This site asks a binder to cover nonpolar side chains on a helix and the neighbouring strands while also satisfying the polar groups among them: backbone atoms, a glutamine and several arginines. The target was a type II toxin-antitoxin system HicA family toxin, or possibly one domain of it, from unclassified Candidatus Micrarchaeota, and the binder was a nanobody. Nothing here was measured experimentally; all structures and binding effects are computational predictions.

Target sequence: MGDKLPQISGRELIRVLGKIGIVPVAQRGSHVKLRGYYKEQLRYTTIPVHSNEDLPCGVIKAVLGDLGISRDEFFKLLE

Starting nanobody: QVQLQESGGGLVQPGGSLRLSCAASGTTVRRNFMGWYRQAPGKERELVASIMGDDFTIYAESVEGRFTISRDNVKNTLYLQMNSLKPEDTAMYYCRDQTRDSWGQGTQVTVSS

Predicted starting complex, target first:
């Protein structure tokens, strides 16, 4: 699992999700809340942003799960 | 009550430039997550650029390298500098306060010979 997900920072993940309309709406401390529609459903997630530090694999998986984005769909967004 | 007023749209030739402005009241562009969106006839509204924090910006691939989002916290105004404009950039452009989910009325940008 972990070795198949890219090393990506919180800022980079936010940028990628913005491409499909999932955008930042609030921030508390290091945590940025995002909101947007995906597959016609309103979705929310929270991403920790620590400068340019890469996210732990578990955090990336949780974000994708919150948003209903499959691993294959995620890799297509990265292209 | 959040109010967003866009300006700066118009007719421009391909390769030209425009600067859009969004004057905000009832909200603070400094603290909120702001964005520019556009909608061409017959198409869905799409994110063009968004800004959060000091220098964190997001751009649609179609405009990256050509458009620059910025803000003036003193004037409480959001900007979109649009360079190297193409006919495909023709659309109604909207300012949005993403935090409060509030939209401006839009300003038309038309890129044509």
């Amino acid at each position: 699992m972990g070795d198949k997900l890219p090393q990506i920072s919180g800022r980079e993940l936010i940028r990628v999700l913005g491409k499909i309309g999932i955008v930042p709406v609030a921030q508390r401390g290091s945590h940025v809340k995002l909101r947007g529609y995906y597959k016609e459903q309103l979705r929310y997630t929270t991403i920790p942003v620590h400068s340019n530090e890469d996210l732990p694999c578990g955090v990336i998986k949780a974000v994708l799960g919150d948003l209903g984005i499959s691993r294959d769909e995620f890799f297509k967004l990265l292209e | 009550q959040v109010q967003l007023q866009e300006s700066g749209g118009g007719l421009v030739q391909p390769g030209g430039s425009l600067r859009l402005s969004c004057a905000a009241s009832g909200t603070t562009v400094r603290r909120n997550f702001m964005g520019w969106y556009r909608q061409a006839p017959g198409k869905e509204r799409e994110l063009v650029a968004s800004i959060m924090g000091d220098d964190f910006t997001i751009y649609a691939e179609s405009v990256e390298g050509r458009f620059t989002i910025s803000r003036d916290n003193v004037k409480n105004t959001l900007y979109l500098q649009m360079n190297s404009l193409k006919p495909e950039d023709t659309a109604m452009y909207y300012c949005r306060d993403q935090t409060r989910d509030s939209w401006g009325q839009g300003t038309q940008v038309t890129v044509s010979s």

Residues are numbered sequentially along each chain, not by an antibody scheme. All mutations were in the nanobody, and each mutant was made from the best design so far.

## Mutant 1: F33H/T99Q

F33 in CDR1 lay across target residues P24, V25, A26 and Q27, while T99 in CDR3 touched target V25 and hydrogen-bonded to its backbone. With both replaced, predicted affinity fell sharply, and the starting design was kept. The mutant could not be placed reliably on the target. More polar side chains may have suited this strand poorly, but the two effects cannot be separated.

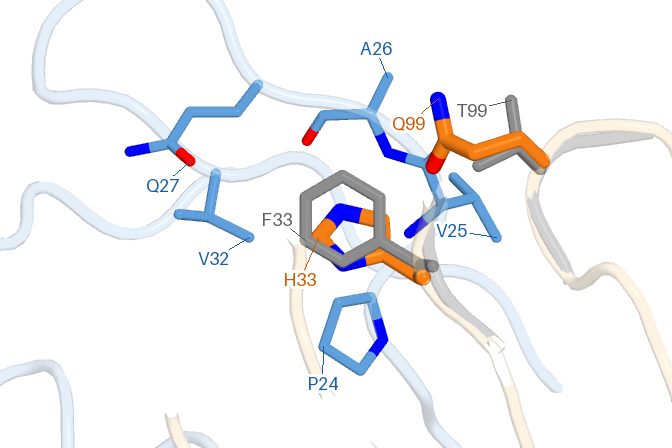
F33H/T99Q laid onto the earlier pose near target P24, V25, A26 and Q27, with old side chains gray, new ones orange and target residues blue. Here and below, any dashes link polar atoms that lie close in one sampled model; the text counts only contacts that most of the models share.

## Mutant 2: M52W/T57S

In CDR2, M52 rested against target P24 and V32, and T57 had no steady partner. The double mutant was a better predicted binder and became the best design so far. W52 covered target I14 and P24 and hydrogen-bonded to Q27, and the backbone of S57 bonded to target R11, although binder F56 lost contact with target I14. Tryptophan offers a broad nonpolar face and an NH donor, which plausibly suited this mixed patch, though either mutation could have contributed.

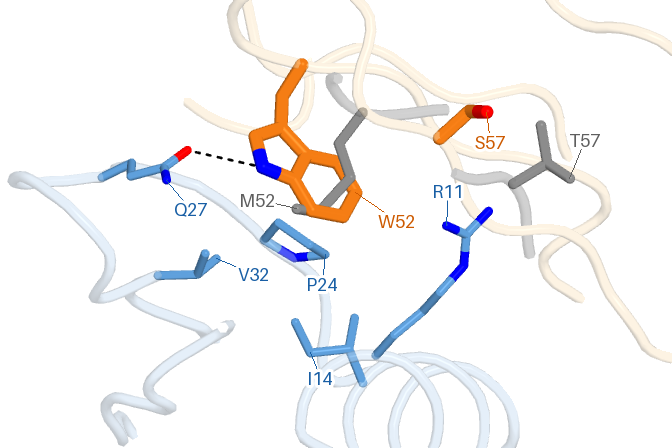
M52W/T57S with target R11, I14, P24, Q27 and V32.

## Mutant 3: I58W

I58 in CDR2 sat against I14 and R15 of the target helix. Tryptophan here made a much poorer predicted binder and was discarded. It touched target R15 and G18 and hydrogen-bonded to the R15 backbone, but it left I14, and binder W52 lost its bond to target Q27. The larger ring probably disturbed the fit of its neighbours, outweighing its own new contacts.

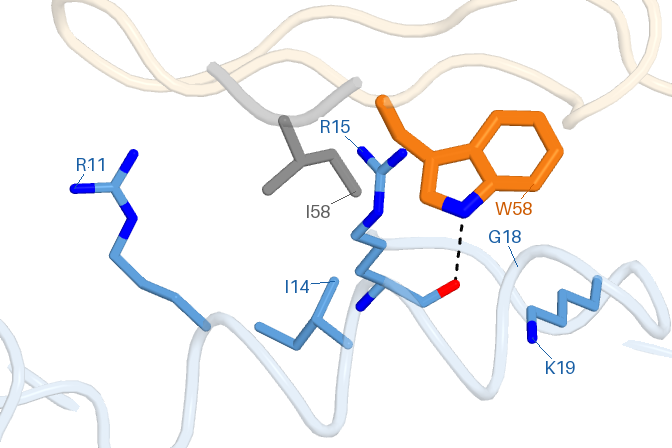
I58W with target I14, R15 and G18.

## Mutant 4: Y59F

Y59 in CDR2 only grazed target R15. Removing its hydroxyl left predicted affinity essentially unchanged, and tyrosine stayed. F59 was just as peripheral, while binder W52 picked up contact with target V32. The hydroxyl apparently contributed little.

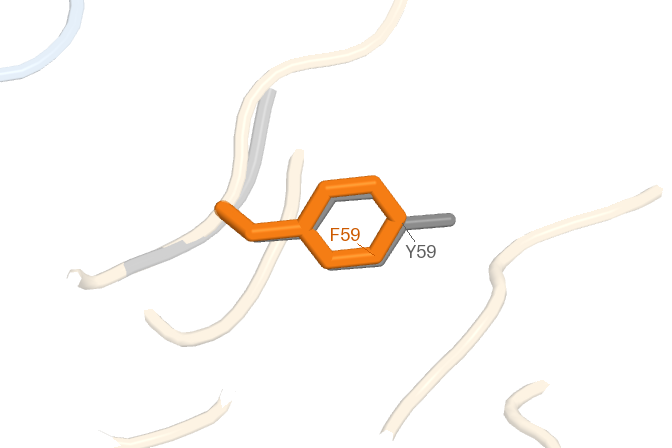
Y59F, with no target residue near enough to draw.

## Mutant 5: F33I

Isoleucine replaced the F33 ring, which spanned target P24 through Q27. Predicted affinity fell, so phenylalanine was retained. I33 still met target P24, V25 and A26 but no longer reached Q27. Binder W52 gained packing against target Q27 and V32, whereas the backbone of binder T99 lost a hydrogen bond to target R35. A smaller, branched side chain seemed to cover the strand less well than a flat ring.

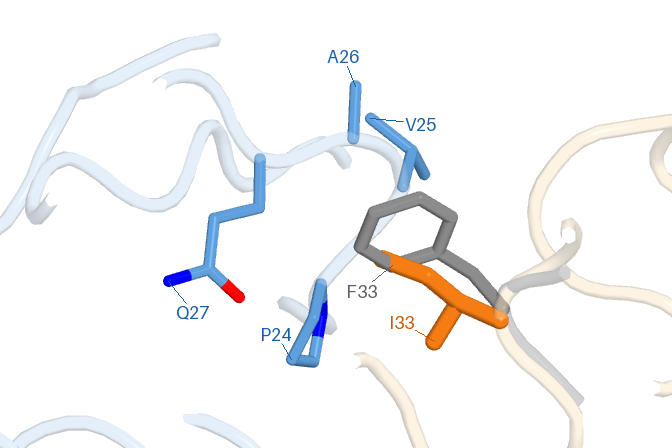
F33I with target P24, V25, A26 and Q27.

## Mutant 6: F33Y/T99I

F33 covered target P24 through Q27, and T99 bonded to the target V25 backbone and, through its own backbone, to target R35. This pair of mutations gave a far poorer predicted binder and was dropped. Y33 traded packing on target Q27 for a hydrogen bond to its backbone, and binder F56 gained contact with that glutamine. I99 kept only the bond to R35. The cost may have come from burying a hydroxyl, accommodating the larger isoleucine, or both.

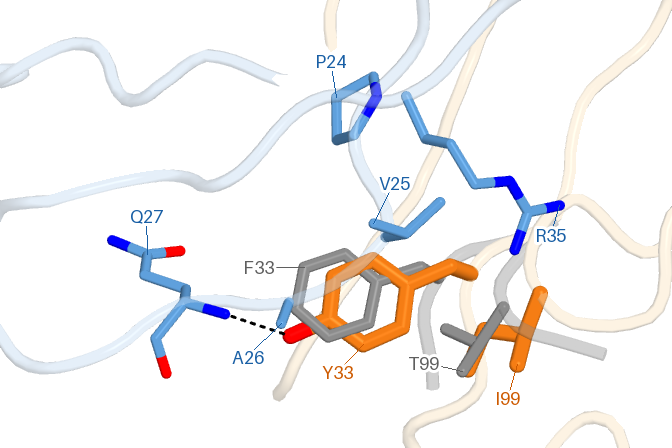
F33Y/T99I with target P24, V25, A26, Q27 and R35.

## Mutant 7: W52Y

W52 lay on target I14 and P24 and hydrogen-bonded to Q27. With tyrosine in its place, predicted affinity fell, and tryptophan stayed. Y52 touched target P24, Q27 and V32 but had neither the I14 contact nor the hydrogen bond. Both residues are aromatic donors, but tyrosine's different shape probably kept it from doing the same jobs.

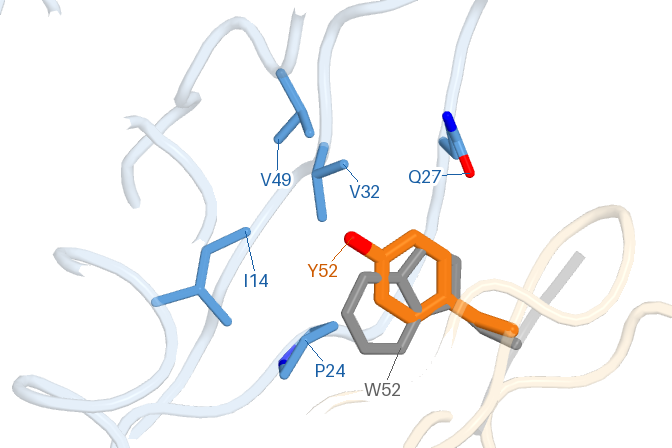
W52Y with target I14, P24, Q27 and V32.

## Mutant 8: Q98F/T99Y

Q98 in CDR3 touched target V23 and hydrogen-bonded to the backbone of P24, as T99 did to that of V25. Both also bonded to target R35 through their own backbones. Predicted affinity fell steeply with two aromatics here, and neither was kept. No dependable binding arrangement emerged, so crowding and lost hydrogen bonds are only possible explanations.

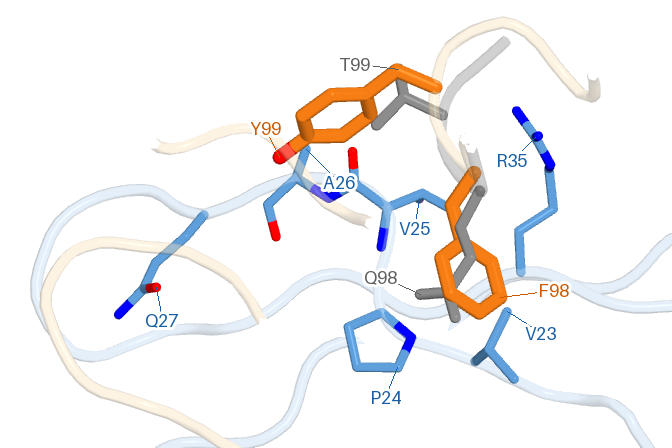
Q98F/T99Y laid onto the earlier pose near target V23, P24, V25 and R35.

## Mutant 9: T99V

T99 hydrogen-bonded to the target V25 backbone, and valine has nearly the same shape, with a methyl in place of the hydroxyl. Predicted affinity rose, and T99V joined M52W/T57S in the best design so far. V99 gave up that bond, packed against V25 and kept its backbone bond to target R35. A hydroxyl must shed water to bond at an interface, so a well-fitting nonpolar contact may have been worth more.

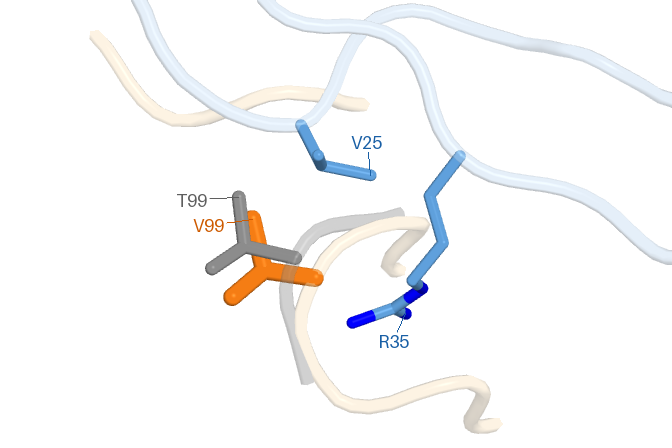
T99V with target V25 and R35.

## Mutant 10: S50F/Q98F

S50 in CDR2 just brushed target P24, whose backbone accepted a hydrogen bond from binder Q98. Two phenylalanines made a much poorer predicted binder and were not carried forward. F50 reached target I14, G18, V23 and P24. F98 touched target V23 and P24 and kept the backbone bond to R35, but lost the bond to P24. That loss, or crowding by the rings, may have outweighed the added packing.

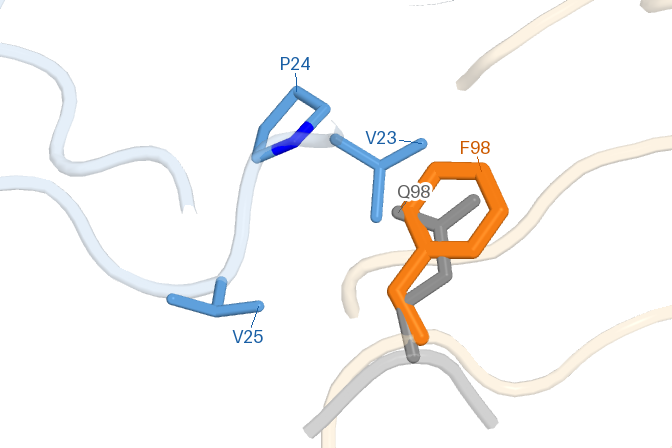
Q98F with target V23, P24 and V25.

## Mutant 11: Q98R/D101S

Q98 engaged target V23, P24 and R35, while D101 in CDR3 made only glancing contact with R35. After both were changed, predicted affinity fell a long way, and the mutant was set aside. The nanobody docked differently, with R98 hydrogen-bonding to target T45 and T46 and forming a salt bridge with D66. S101 had no steady contact. A more positive loop may have been unwelcome beside target R35.

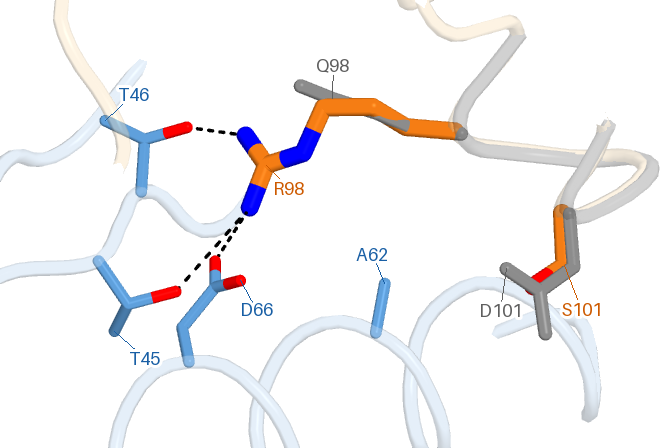
Q98R/D101S near target T45, T46 and D66, with the old binder laid onto the new pose.

## Mutant 12: Q98W/D101Q

Tryptophan replaced Q98, the partner of the target P24 backbone, and glutamine removed the charge of D101 at the fringe of target R35. The result was a far poorer predicted binder, leaving the best design so far unchanged. Its placement was too uncertain to read contacts from, although tryptophan may have been too bulky for the space glutamine occupied.

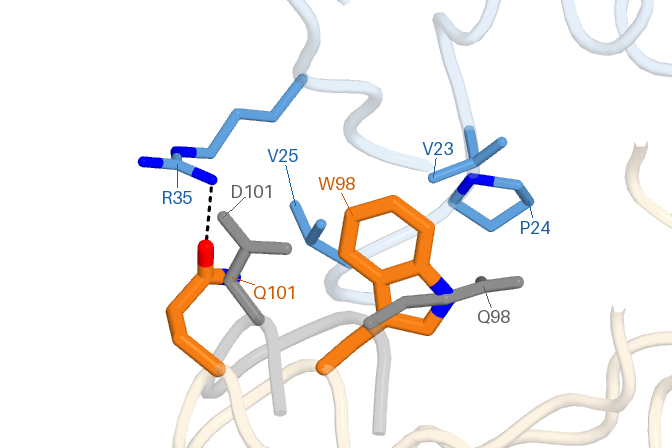
Q98W/D101Q with target V23, P24, V25 and R35.

## Mutant 13: W52F/V99N

By now W52 touched target I14, P24 and V32 and bonded to Q27, while V99 leaned on target V25. Predicted affinity fell heavily, and both mutations were discarded. F52 preserved the packing but lacked a donor for Q27, and N99 exchanged packing on V25 for a bond to its backbone. Binder S57 also lost its bond to target R11. The result fitted earlier single mutations at both positions, without showing which change cost more.

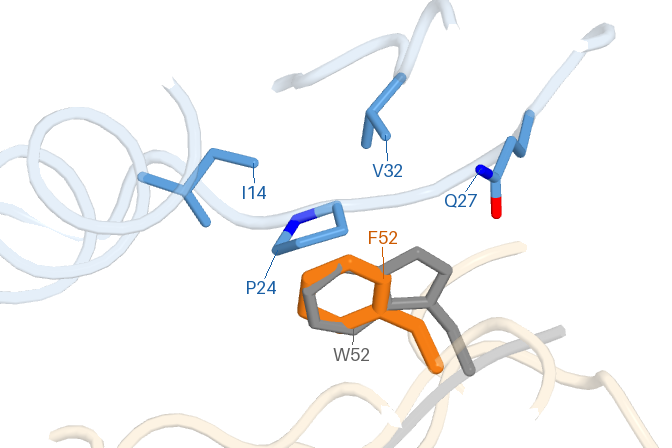
W52F with target I14, P24, Q27 and V32.

## Mutant 14: Y59L/Q98K

Y59 scarcely met target R15, whereas Q98 contacted target V23, P24 and R35. This mutant was a much poorer predicted binder and was not kept. With no trustworthy model of the complex, contacts could not explain the loss. Lysine might have been repelled by target R35, but an effect of Y59L cannot be excluded.

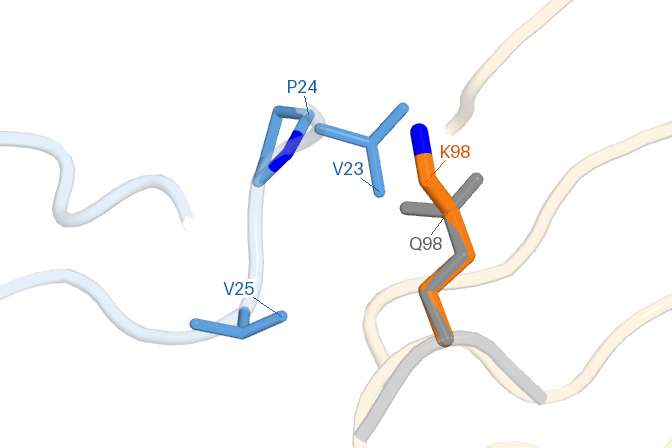
Q98K laid onto the earlier pose near target V23, P24 and V25.

## Mutant 15: F33I

F33, still spanning target P24 through Q27, was again changed to isoleucine, now with V99 in the binder. Predicted affinity fell, this time sharply, and F33 stayed. I33 again missed target Q27, and V99 lost both its packing on target V25 and its backbone bond to R35. Position 99 lost that bond in both F33I mutants, suggesting that the ring helped seat CDR3.

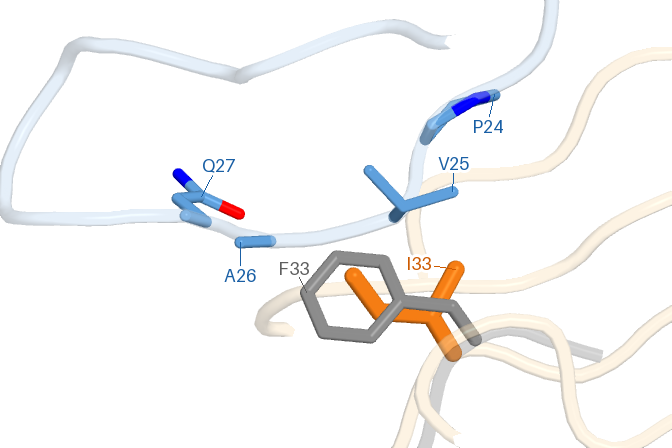
F33I with target P24, V25, A26 and Q27.

## Mutant 16: S57Q/Q98L

The S57 backbone bonded to target R11, and Q98 bonded to target P24 and R35 while touching V23. Changing both produced a far poorer predicted binder, which was dropped. Those bonds disappeared: L98 touched only V23, and Q57 skimmed target R15. As the nanobody shifted, its L47 left target G18, its W52 lost the Q27 bond, and its I58 traded target I14 for G18 and P24. The lost hydrogen bonds had probably helped align the two surfaces.

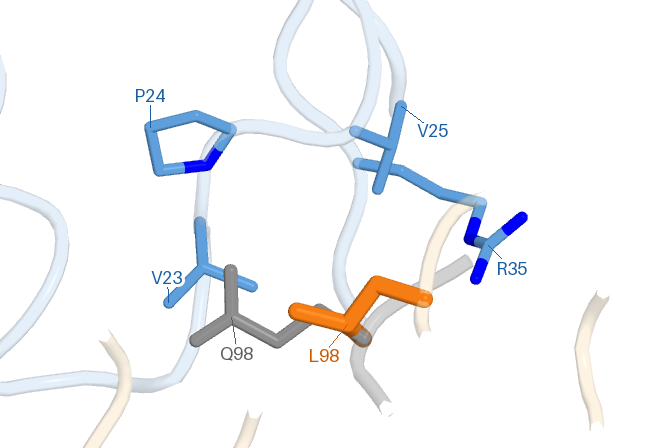
Q98L with target V23, P24, V25 and R35.

## Mutant 17: F33Y/Y59N

F33 lay along target P24 through Q27, and Y59 sat at the edge of target R15. Predicted affinity fell, so neither mutation was adopted. Y33 kept the packing and added a bond to the target Q27 backbone, the N59 backbone bonded to target R15, and binder E64 formed a salt bridge with that arginine. These gains do not explain the decline, though new polar contacts need not repay the cost of displacing water.

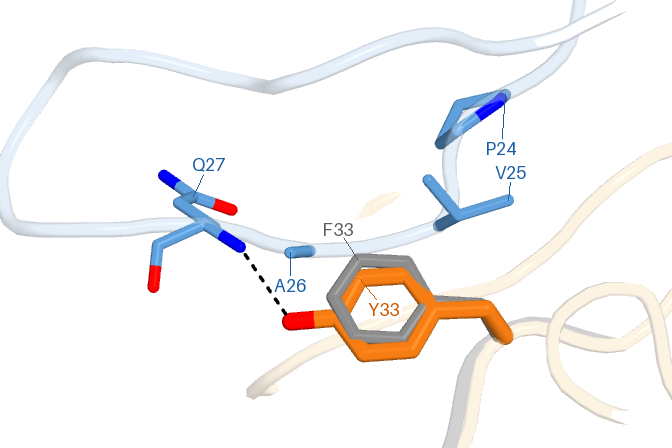
F33Y with target P24, V25, A26 and Q27.

## Mutant 18: W52Y

Tyrosine again replaced W52, which touched target I14, P24 and V32 and bonded to Q27, this time in the binder carrying V99. It made a much poorer predicted binder and was rejected. Y52 retained only P24 and V32, and a new salt bridge from binder E64 to target R15 did not compensate. As before, losing the I14 contact and the Q27 bond was the likely cause.

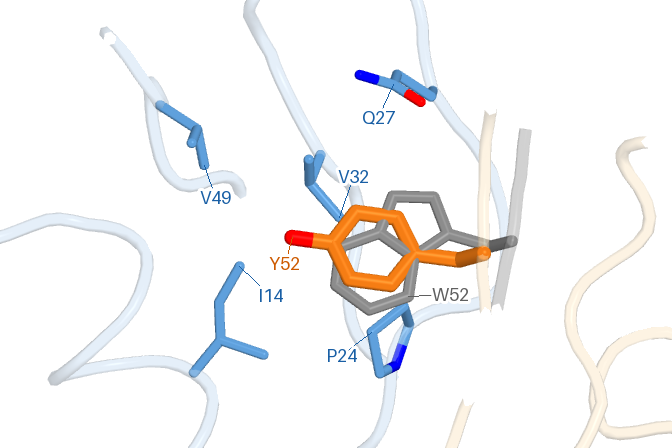
W52Y with target I14, P24, Q27 and V32.

## The final design

The best design overall was mutant 9, carrying M52W/T57S/T99V. It was a far better predicted binder than the starting nanobody, and its interface was modelled with confidence.

Final sequence: QVQLQESGGGLVQPGGSLRLSCAASGTTVRRNFMGWYRQAPGKERELVASIWGDDFSIYAESVEGRFTISRDNVKNTLYLQMNSLKPEDTAMYYCRDQVRDSWGQGTQVTVSS

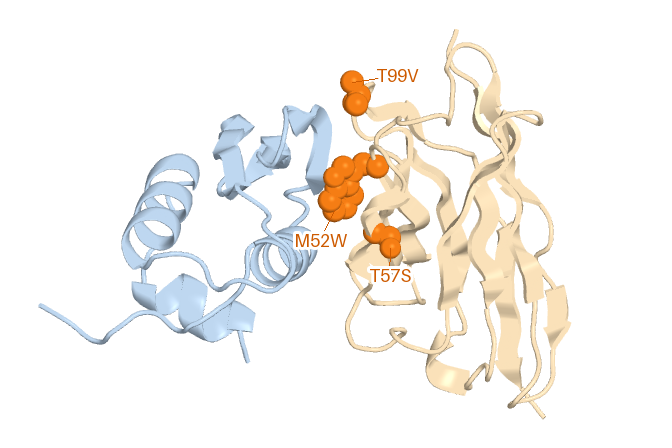
The whole final complex, with the target pale blue, the binder pale orange and the side chains changed by M52W/T57S/T99V as orange spheres.

## What this target wants

The predictions favored two particular aromatics in the binder: phenylalanine at 33, lying along target P24 through Q27, and tryptophan at 52, covering target I14, P24 and V32 while bonding to Q27. Against the target helix, isoleucine at 58 did much better than tryptophan. Binder L47 met target G18 but was never varied, and binder S57 bonded to target R11 through its backbone, though its contribution was never isolated.

In CDR3, the predictions favored glutamine at 98, bonding to the target P24 backbone, and a small nonpolar valine at 99 against target V25, with both backbones bonded to target R35. Every mutant that replaced Q98 was a much poorer predicted binder, although each also carried a second mutation.

The predictions argued against replacing either aromatic, even with a close relative, and against extra bulk at 58. With less certainty, because these mutations came in pairs, they also disfavored large side chains at 50, 98 and 99 and positive charge at 98. Additional contacts were no guarantee of higher predicted affinity, especially when they came at the expense of existing ones.